Biochemist: How does a nanobody grip a short helical stretch where acidic side chains sit beside greasy ones? That is the problem posed by this site on 5-hydroxyisourate hydrolase.

The target: MNTLSSHVLDTTAGAPASGIAITLTSPNGKRYEGETDEDGRCKTWGVERLAAGTYSLRFHCEEYLLFHHGKSFYPFVDIHFILEEDGGHYHVPLLISPFGFSSYRGS

The starting nanobody: QVQLVESGGALVQPGGSLRLSCAASGFTLSKYLTRWYRQAPGKEREWVAGMLPGGDETSYEDSVKGRFTISRDDARNTVYLQMNSLKPEDTAVYYCNVKADRHYWGQGTQVTVSS

A model of the two together, with the target as the first chain:
């Protein structure tokens, strides 16, 4: 069983992105909701542990980008990733700007 | 049904002040991200200011910071843009925008800053 966290950084502002809603979708299609805190971090999804399989995070970043920068190329950003059996803790961050993003497996 | 109507645009001299209004009908402005944009002739529409739903948090494009103030009157369902220290570069058609299920735009109001 696995755990998951995320972190959103606004690379245009050089700062954490607070208040971004994130939807976690499990392999069976069940959805969980999180939101980035004042430090841009999301560690809690309303589920304690995650089985192995293919997951996605949908970052609902449009409102944030429109409010802070007046523009967004993205209505949202989806990141798909694989959790392995007993893989431990996974960290899947997002670096976001109005016209670009990056994601990676962090720690 | 859903309408945004801007008003208050005028011809003013450099250094002058002007207050734009955007009256909304068909929805409650305080539930949505509200913004002002402007478009000068031959240029792309550019963002000017924004206000988060439900709160008093505001944001501004760098060239208007300190000169422009966005505000909202919930009783009148109206968003305002107070523009001070106006410059010729502020000449544009000003639009209000609300992001709800989609973007809603007003028809615009002309601001001309000329000596």
């Amino acid at each position: 069983m696995n755990t998951l966290s995320s972190h959103v950084l606004d690379t245009t502002a050089g700062a954490p992105a607070s208040g971004i809603a994130i939807t976690l979708t499990s392999p069976n299609g069940k959805r969980y909701e999180g939101e980035t805190d004042e430090d841009g971090r999301c560690k809690t999804w309303g589920v304690e542990r995650l089985a192995a399989g293919t997951y996605s995070l949908r970052f609902h970043c449009e409102e944030y980008l429109l409010f802070h920068h007046g523009k967004s190329f993205y209505p949202f950003v989806d990141i798909h990733f694989i959790l392995e059996e007993d893989g431990g803790h996974y960290h899947v961050p997002l670096l976001i700007s109005p016209f670009g993003f990056s994601s990676y497996r962090g720690s | 049904q859903v309408q945004l109507v801007e008003s208050g645009g005028a011809l003013v001299q450099p250094g002058g002040s002007l207050r734009l209004s955007c009256a909304a009908s068909g929805f409650t402005l305080s539930k949505y991200l509200t913004r002002w944009y402007r478009q000068a002739p031959g240029k792309e529409r550019e963002w000017v200011a924004g206000m988060l739903p439900g709160g008093d948090e505001t944001s501004y494009e760098d060239s208007v910071k300190g000169r422009f103030t966005i505000s909202r009157d919930d009783a009148r369902n109206t968003v305002y843009l107070q523009m001070n220290s106006l410059k010729p570069e502020d000449t544009a058609v000003y639009y209000c925008n609300v992001k709800a299920d989609r973007h809603y735009w007003g028809q615009g109001t002309q601001v001309t800053v000329s000596s």

Structural biologist: The structures here are computed, and each swap's effect is inferred from those predictions, not measured. Numbering is sequential along each chain, with no antibody scheme. Each step alters the baseline, the best binder so far.

Biochemist: If we change lysine 99 to phenylalanine, do we lose predicted affinity?

Structural biologist: Yes, predicted affinity falls. Lys99, in CDR3, forms a salt bridge with the target's Glu62. Phenylalanine has no charge to offer, and the variant finds no reliable binding position. Lys99 stays.

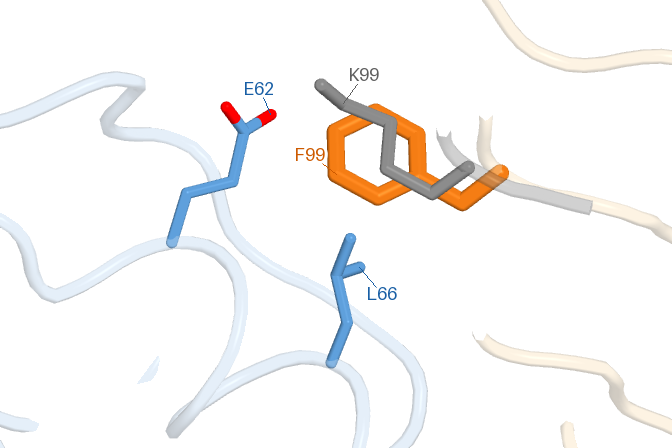
Lysine 99 to phenylalanine near target Glu62 and Leu66, with the old side chain gray, the new one orange and target residues blue. Throughout, dashed lines are the polar contacts of just the one model drawn; the text follows the consensus of the predictions, so the two can differ.

Biochemist: True or false: changing leucine 52 to arginine weakens predicted binding.

Structural biologist: False; it is predicted to bind better. Leu52, in CDR2, rests against the target's Phe67. Arginine keeps that contact and adds a salt bridge to target Glu63, which plausibly explains the gain. Arg52 joins the baseline.

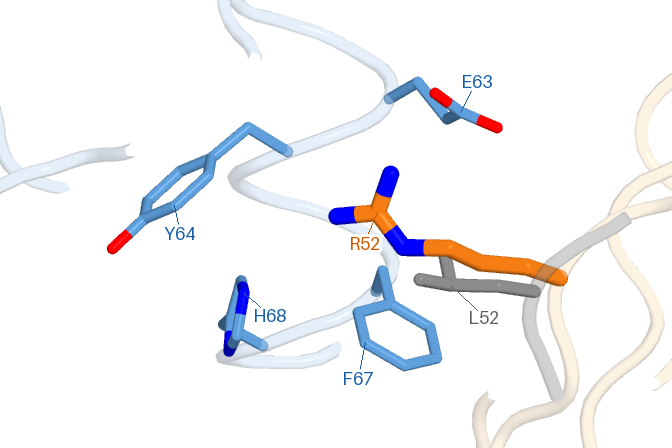
Leucine 52 to arginine, with target Glu63, Tyr64, Phe67 and His68.

Biochemist: Does changing arginine 35 to tyrosine give tighter modelled binding?

Structural biologist: No, far weaker in the model, so Arg35 stays. This CDR1 residue lies against the target's Leu66, and with tyrosine no convincing complex forms. A rigid ring may not fit where a flexible chain does.

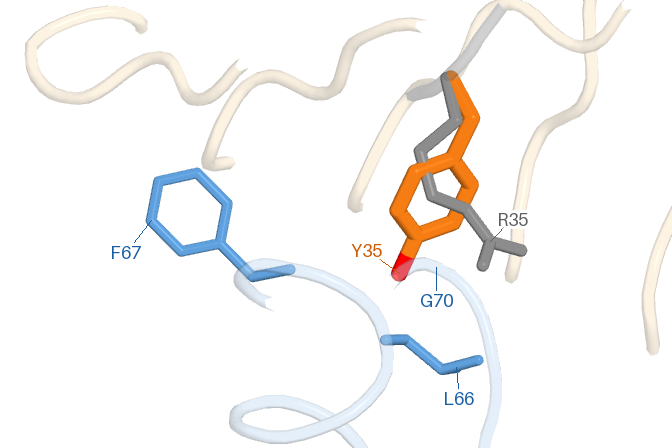
Arginine 35 to tyrosine, overlaid on the earlier pose, with target Leu66, Phe67 and Gly70.

Biochemist: Does a variant taking glycine 50 to phenylalanine outperform the baseline?

Structural biologist: No, it is predicted to underperform badly. Gly50, in CDR2, only grazes the target's Phe67, yet the variant cannot be placed with confidence. There is probably no room for a ring, and glycine remains.

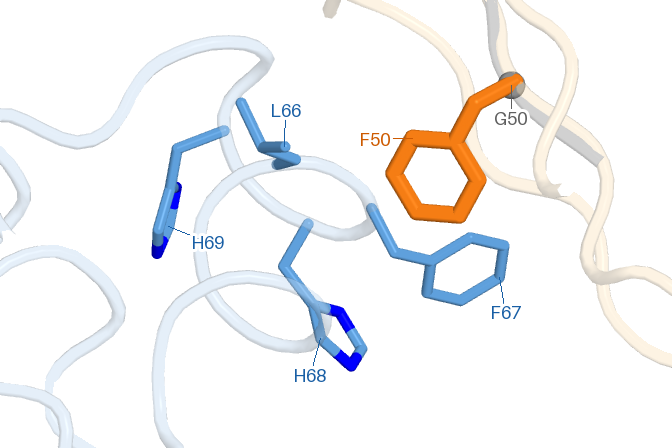
Glycine 50 to phenylalanine, overlaid on the earlier pose, with target Leu66, Phe67, His68 and His69.

Biochemist: Does changing serine 59 to alanine reduce expected affinity?

Structural biologist: Yes, expected affinity drops sharply. Ser59, in CDR2, touches the target's Phe67 and hydrogen-bonds to its backbone. Alanine lacks the hydroxyl, which may be why the binder has no dependable placement. Serine is kept.

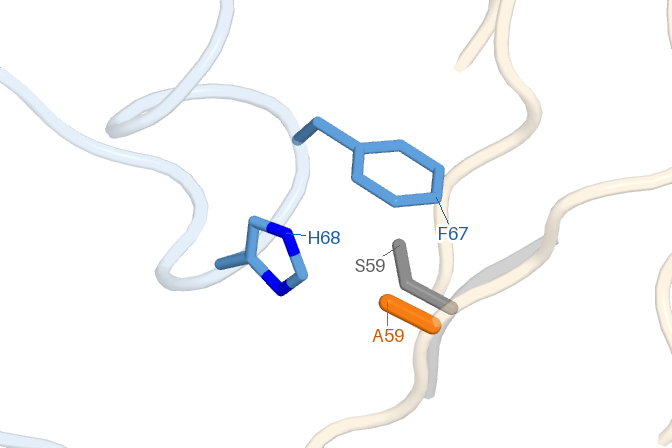
Serine 59 to alanine, with target Phe67 and His68.

Biochemist: Explain briefly how changing leucine 33 to isoleucine affects binding.

Structural biologist: It severely erodes predicted binding. Leu33, in CDR1, nestles against the target's Leu66 and Phe67, whereas with isoleucine the complex is uncertain. Isoleucine is equally large but branches nearer the backbone, so shape seems to matter. Leu33 stays.

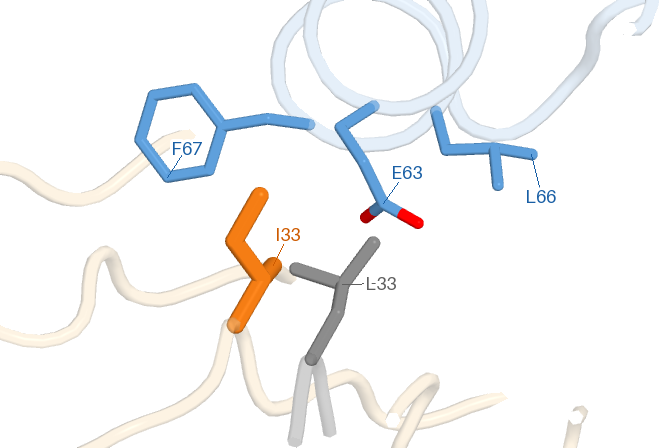
Leucine 33 to isoleucine, with target Glu63, Leu66 and Phe67.

Biochemist: If we change arginine 35 to tyrosine, threonine 58 to phenylalanine and serine 59 to lysine, do we lose affinity?

Structural biologist: Yes, computed affinity falls steeply, and the baseline holds. Arg35 meets the target's Leu66, while Ser59 and, faintly, Thr58 meet its Phe67. The variant has no trustworthy arrangement. Tyr35 is damaging alone, so the other swaps cannot be judged.

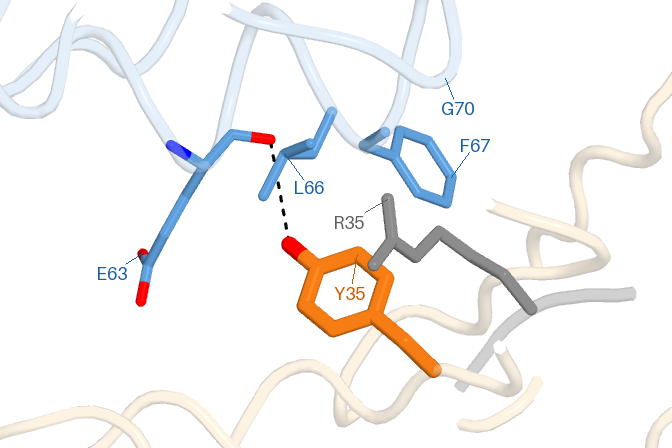
Arginine 35 to tyrosine, with target Glu63, Leu66, Phe67 and Gly70.

Biochemist: True or false: changing proline 53 to alanine weakens modelled binding.

Structural biologist: False; modelled binding improves, and Ala53 is carried forward. In the baseline, this CDR2 proline just brushes the target's Glu63, and alanine makes no consistent contact. The contacts don't explain the gain.

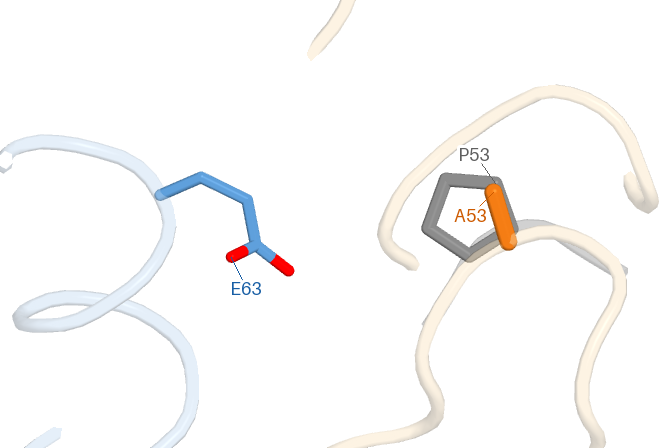
Proline 53 to alanine, with target Glu63.

Biochemist: Take arginine 35 to leucine, arginine 52 to leucine and lysine 99 to phenylalanine together. Is predicted binding tighter?

Structural biologist: Yes, it is predicted to be tighter, and all three enter the baseline. The salt bridges to the target's Glu62 and Glu63 disappear. Leu35 keeps the contact with target Leu66, Leu52 keeps target Phe67, and Phe99 lies against target Glu62 and Leu66. The binder's Leu33 also gains target Glu63. Phe99 hurts alone in the starting design, so these greasy side chains may work as a patch, but no single swap can take the credit.

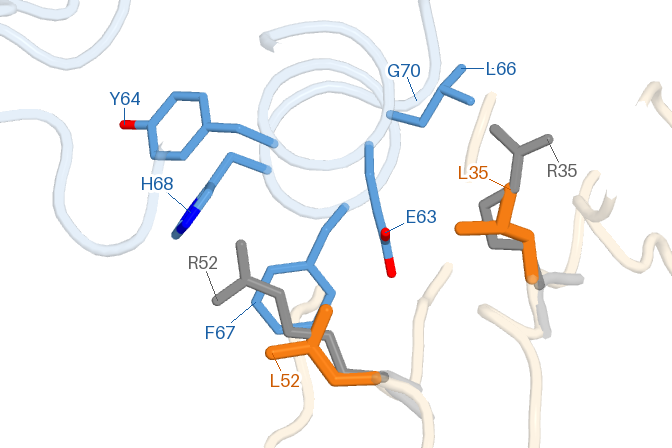
Arginine 52 to leucine and arginine 35 to leucine, with target Glu63, Tyr64, Leu66, Phe67, His68 and Gly70.

Biochemist: Does a variant taking leucine 33 to proline outperform that baseline?

Structural biologist: No, it is predicted to do far worse and is dropped. Leu33 now spans the target's Glu63, Leu66 and Phe67, while proline leaves no clear binding mode. Its short ring probably cannot fill that space and may distort the backbone.

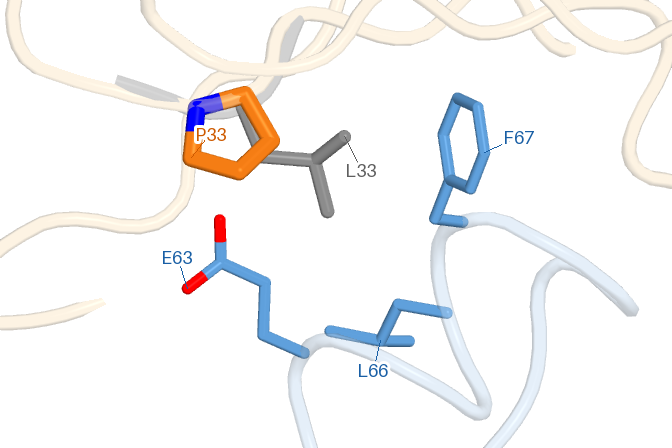
Leucine 33 to proline, overlaid on the earlier pose, with target Glu63, Leu66 and Phe67.

Biochemist: Does changing threonine 58 to valine, serine 59 to asparagine and histidine 103 to phenylalanine reduce affinity?

Structural biologist: Yes, the predicted loss is large, so none is kept. Like their predecessors, Val58 skims the target's Phe67, Asn59 touches it and hydrogen-bonds to its backbone, and Phe103, in CDR3, leans on target Leu66. The contacts reveal no cause.

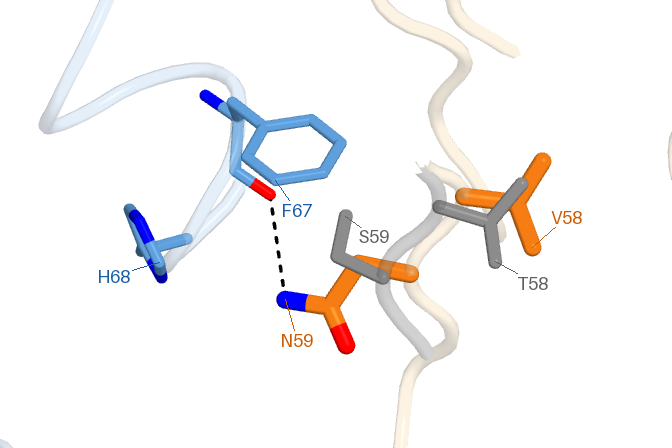
Serine 59 to asparagine and threonine 58 to valine, with target Phe67 and His68.

Biochemist: How does changing leucine 33 to isoleucine affect binding on the present baseline?

Structural biologist: It again greatly erodes computed binding. Isoleucine still reaches the target's Phe67 but loses its Glu63 and Leu66, supporting the idea that leucine's shape fits here. Leucine remains.

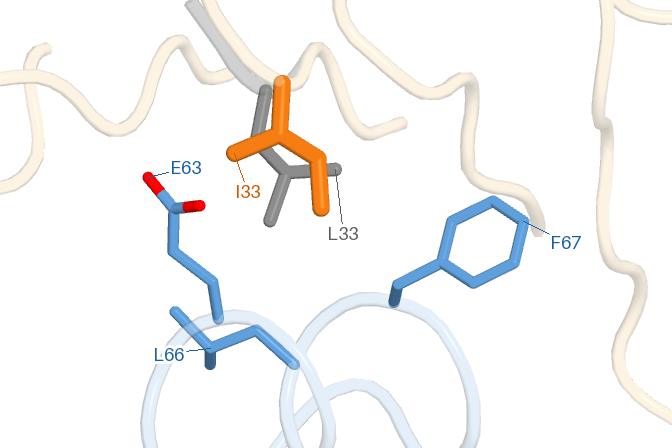
Leucine 33 to isoleucine, beside target Glu63, Leu66 and Phe67.

Biochemist: If we change leucine 35 to isoleucine, leucine 52 to tyrosine and phenylalanine 99 to asparagine, do we lose affinity?

Structural biologist: Yes, expected affinity falls a long way, and the baseline stands. Ile35 still meets the target's Leu66, and Tyr52 its Phe67. The smaller, polar Asn99 keeps target Leu66 but loses target Glu62. That may contribute, though the three effects cannot be separated.

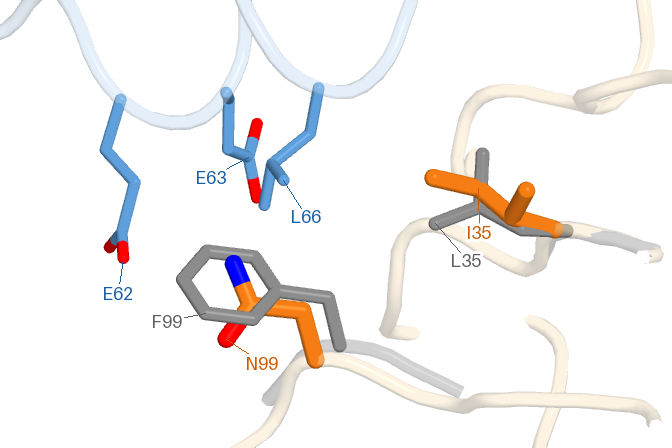
Phenylalanine 99 to asparagine and leucine 35 to isoleucine, with target Glu62, Glu63 and Leu66.

Biochemist: True or false: changing leucine 35 to tyrosine weakens predicted binding.

Structural biologist: True, it is predicted to bind much less well. Leu35 sits against the target's Leu66, and tyrosine again yields no credible complex. The ring seems too bulky whether it replaces arginine or leucine. Leu35 stays.

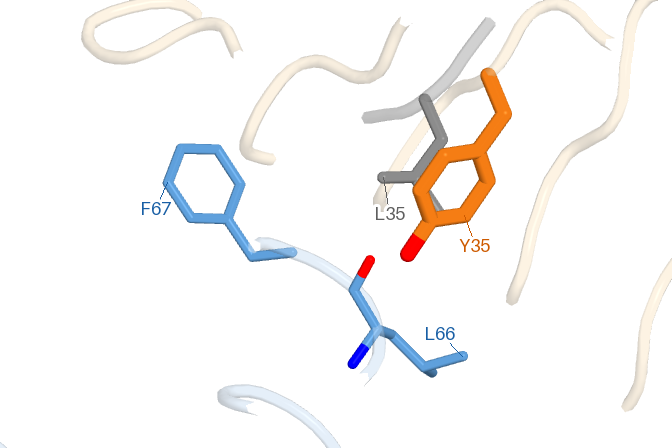
Leucine 35 to tyrosine, with target Leu66 and Phe67.

Biochemist: Does changing leucine 52 to isoleucine, glutamate 57 to tyrosine and aspartate 101 to lysine tighten binding?

Structural biologist: No, modelled binding is about as tight, so the baseline is unchanged. Ile52 preserves the contact with target Phe67, position 57 only skirts that ring either way, and position 101 has no lasting contact before or after. The binder's Leu33 loses target Glu63 without evident net cost.

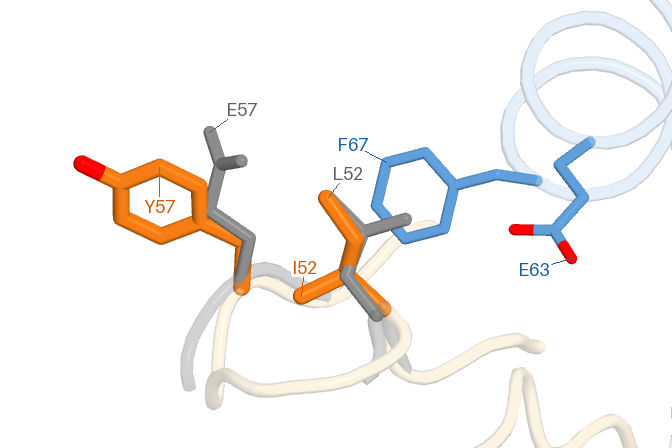
Leucine 52 to isoleucine and glutamate 57 to tyrosine, with target Glu63 and Phe67.

Biochemist: Does a variant taking leucine 52 to glutamine outperform the baseline?

Structural biologist: No, they are predicted to perform alike, and Leu52 stays. Glutamine also rests on the target's Phe67, suggesting that this position accepts a polar tip on a carbon chain.

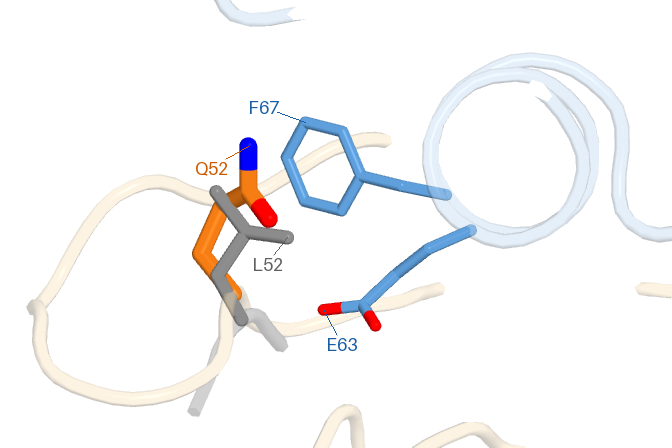
Leucine 52 to glutamine, with target Glu63 and Phe67.

Biochemist: Does changing leucine 33 to tyrosine, glycine 50 to serine and threonine 58 to leucine reduce affinity?

Structural biologist: Yes, it greatly reduces predicted affinity, and none is adopted. Leu33 covers the target's Glu63, Leu66 and Phe67, while Gly50 and Thr58 hardly reach that last residue. The variant has no well-defined placement. Crowding is plausible, since all three grow, but no one swap can be blamed.

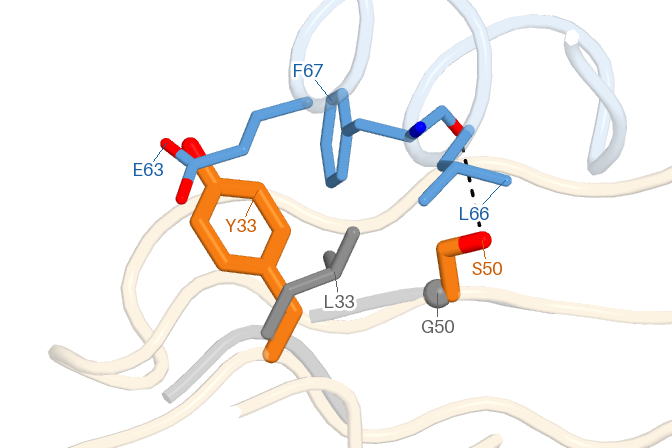
Leucine 33 to tyrosine and glycine 50 to serine, with target Glu63, Leu66 and Phe67.

Biochemist: How does changing glycine 50 to valine affect binding?

Structural biologist: It heavily erodes expected binding, so glycine stays. Its glancing contact with the target's Phe67 gives way to an uncertain complex. As with phenylalanine, the likely trouble is lack of space.

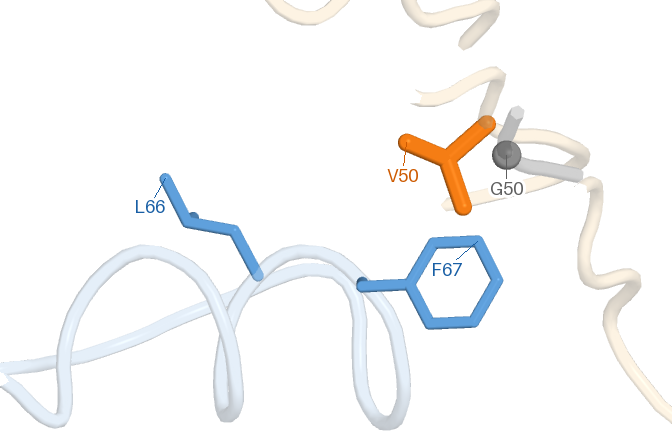
Glycine 50 to valine, with target Leu66 and Phe67.

Biochemist: Which design comes out best?

Structural biologist: The one combining arginine 35 to leucine, proline 53 to alanine and lysine 99 to phenylalanine, with position 52 back at leucine. It is predicted to bind far better than the start, with moderate confidence in its interface.

Its sequence: QVQLVESGGALVQPGGSLRLSCAASGFTLSKYLTLWYRQAPGKEREWVAGMLAGGDETSYEDSVKGRFTISRDDARNTVYLQMNSLKPEDTAVYYCNVFADRHYWGQGTQVTVSS

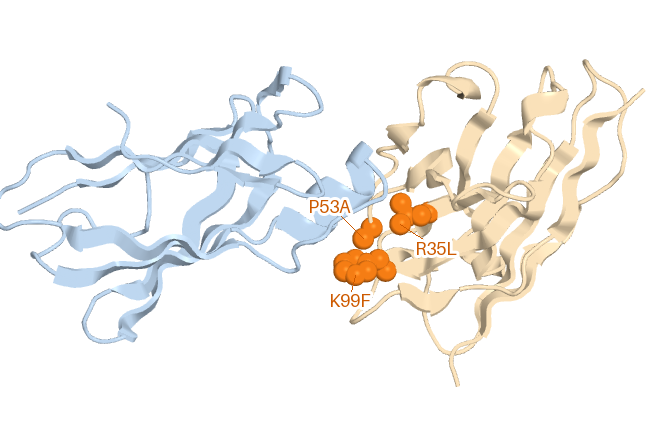
The whole final complex, with the target pale blue, the binder pale orange and side chains that differ from the start as orange spheres.

Biochemist: So what does this target want from a binder?

Structural biologist: The predictions favor a fitted, mostly nonpolar cover over the target's Leu66 and Phe67. The binder's Leu33 spans both, while its Leu35, Phe99 and His103 gather on the target's leucine. Phe99 is favored only in combination, on a binder that also has Leu35 and Ala53. Binder position 52, against target Phe67, is more forgiving: leucine and glutamine both serve, and arginine helps in the starting design.

Around that patch, the binder's Ser59 and framework Tyr37 hydrogen-bond to the target backbone at Phe67 and Gly70 respectively, and framework Trp47 lies along target His68, His69 and Gly70, although neither framework residue is varied. In the binder, the predictions favor keeping Gly50 and Ser59, and avoiding isoleucine or proline at 33, tyrosine at 35 and bulk at 50.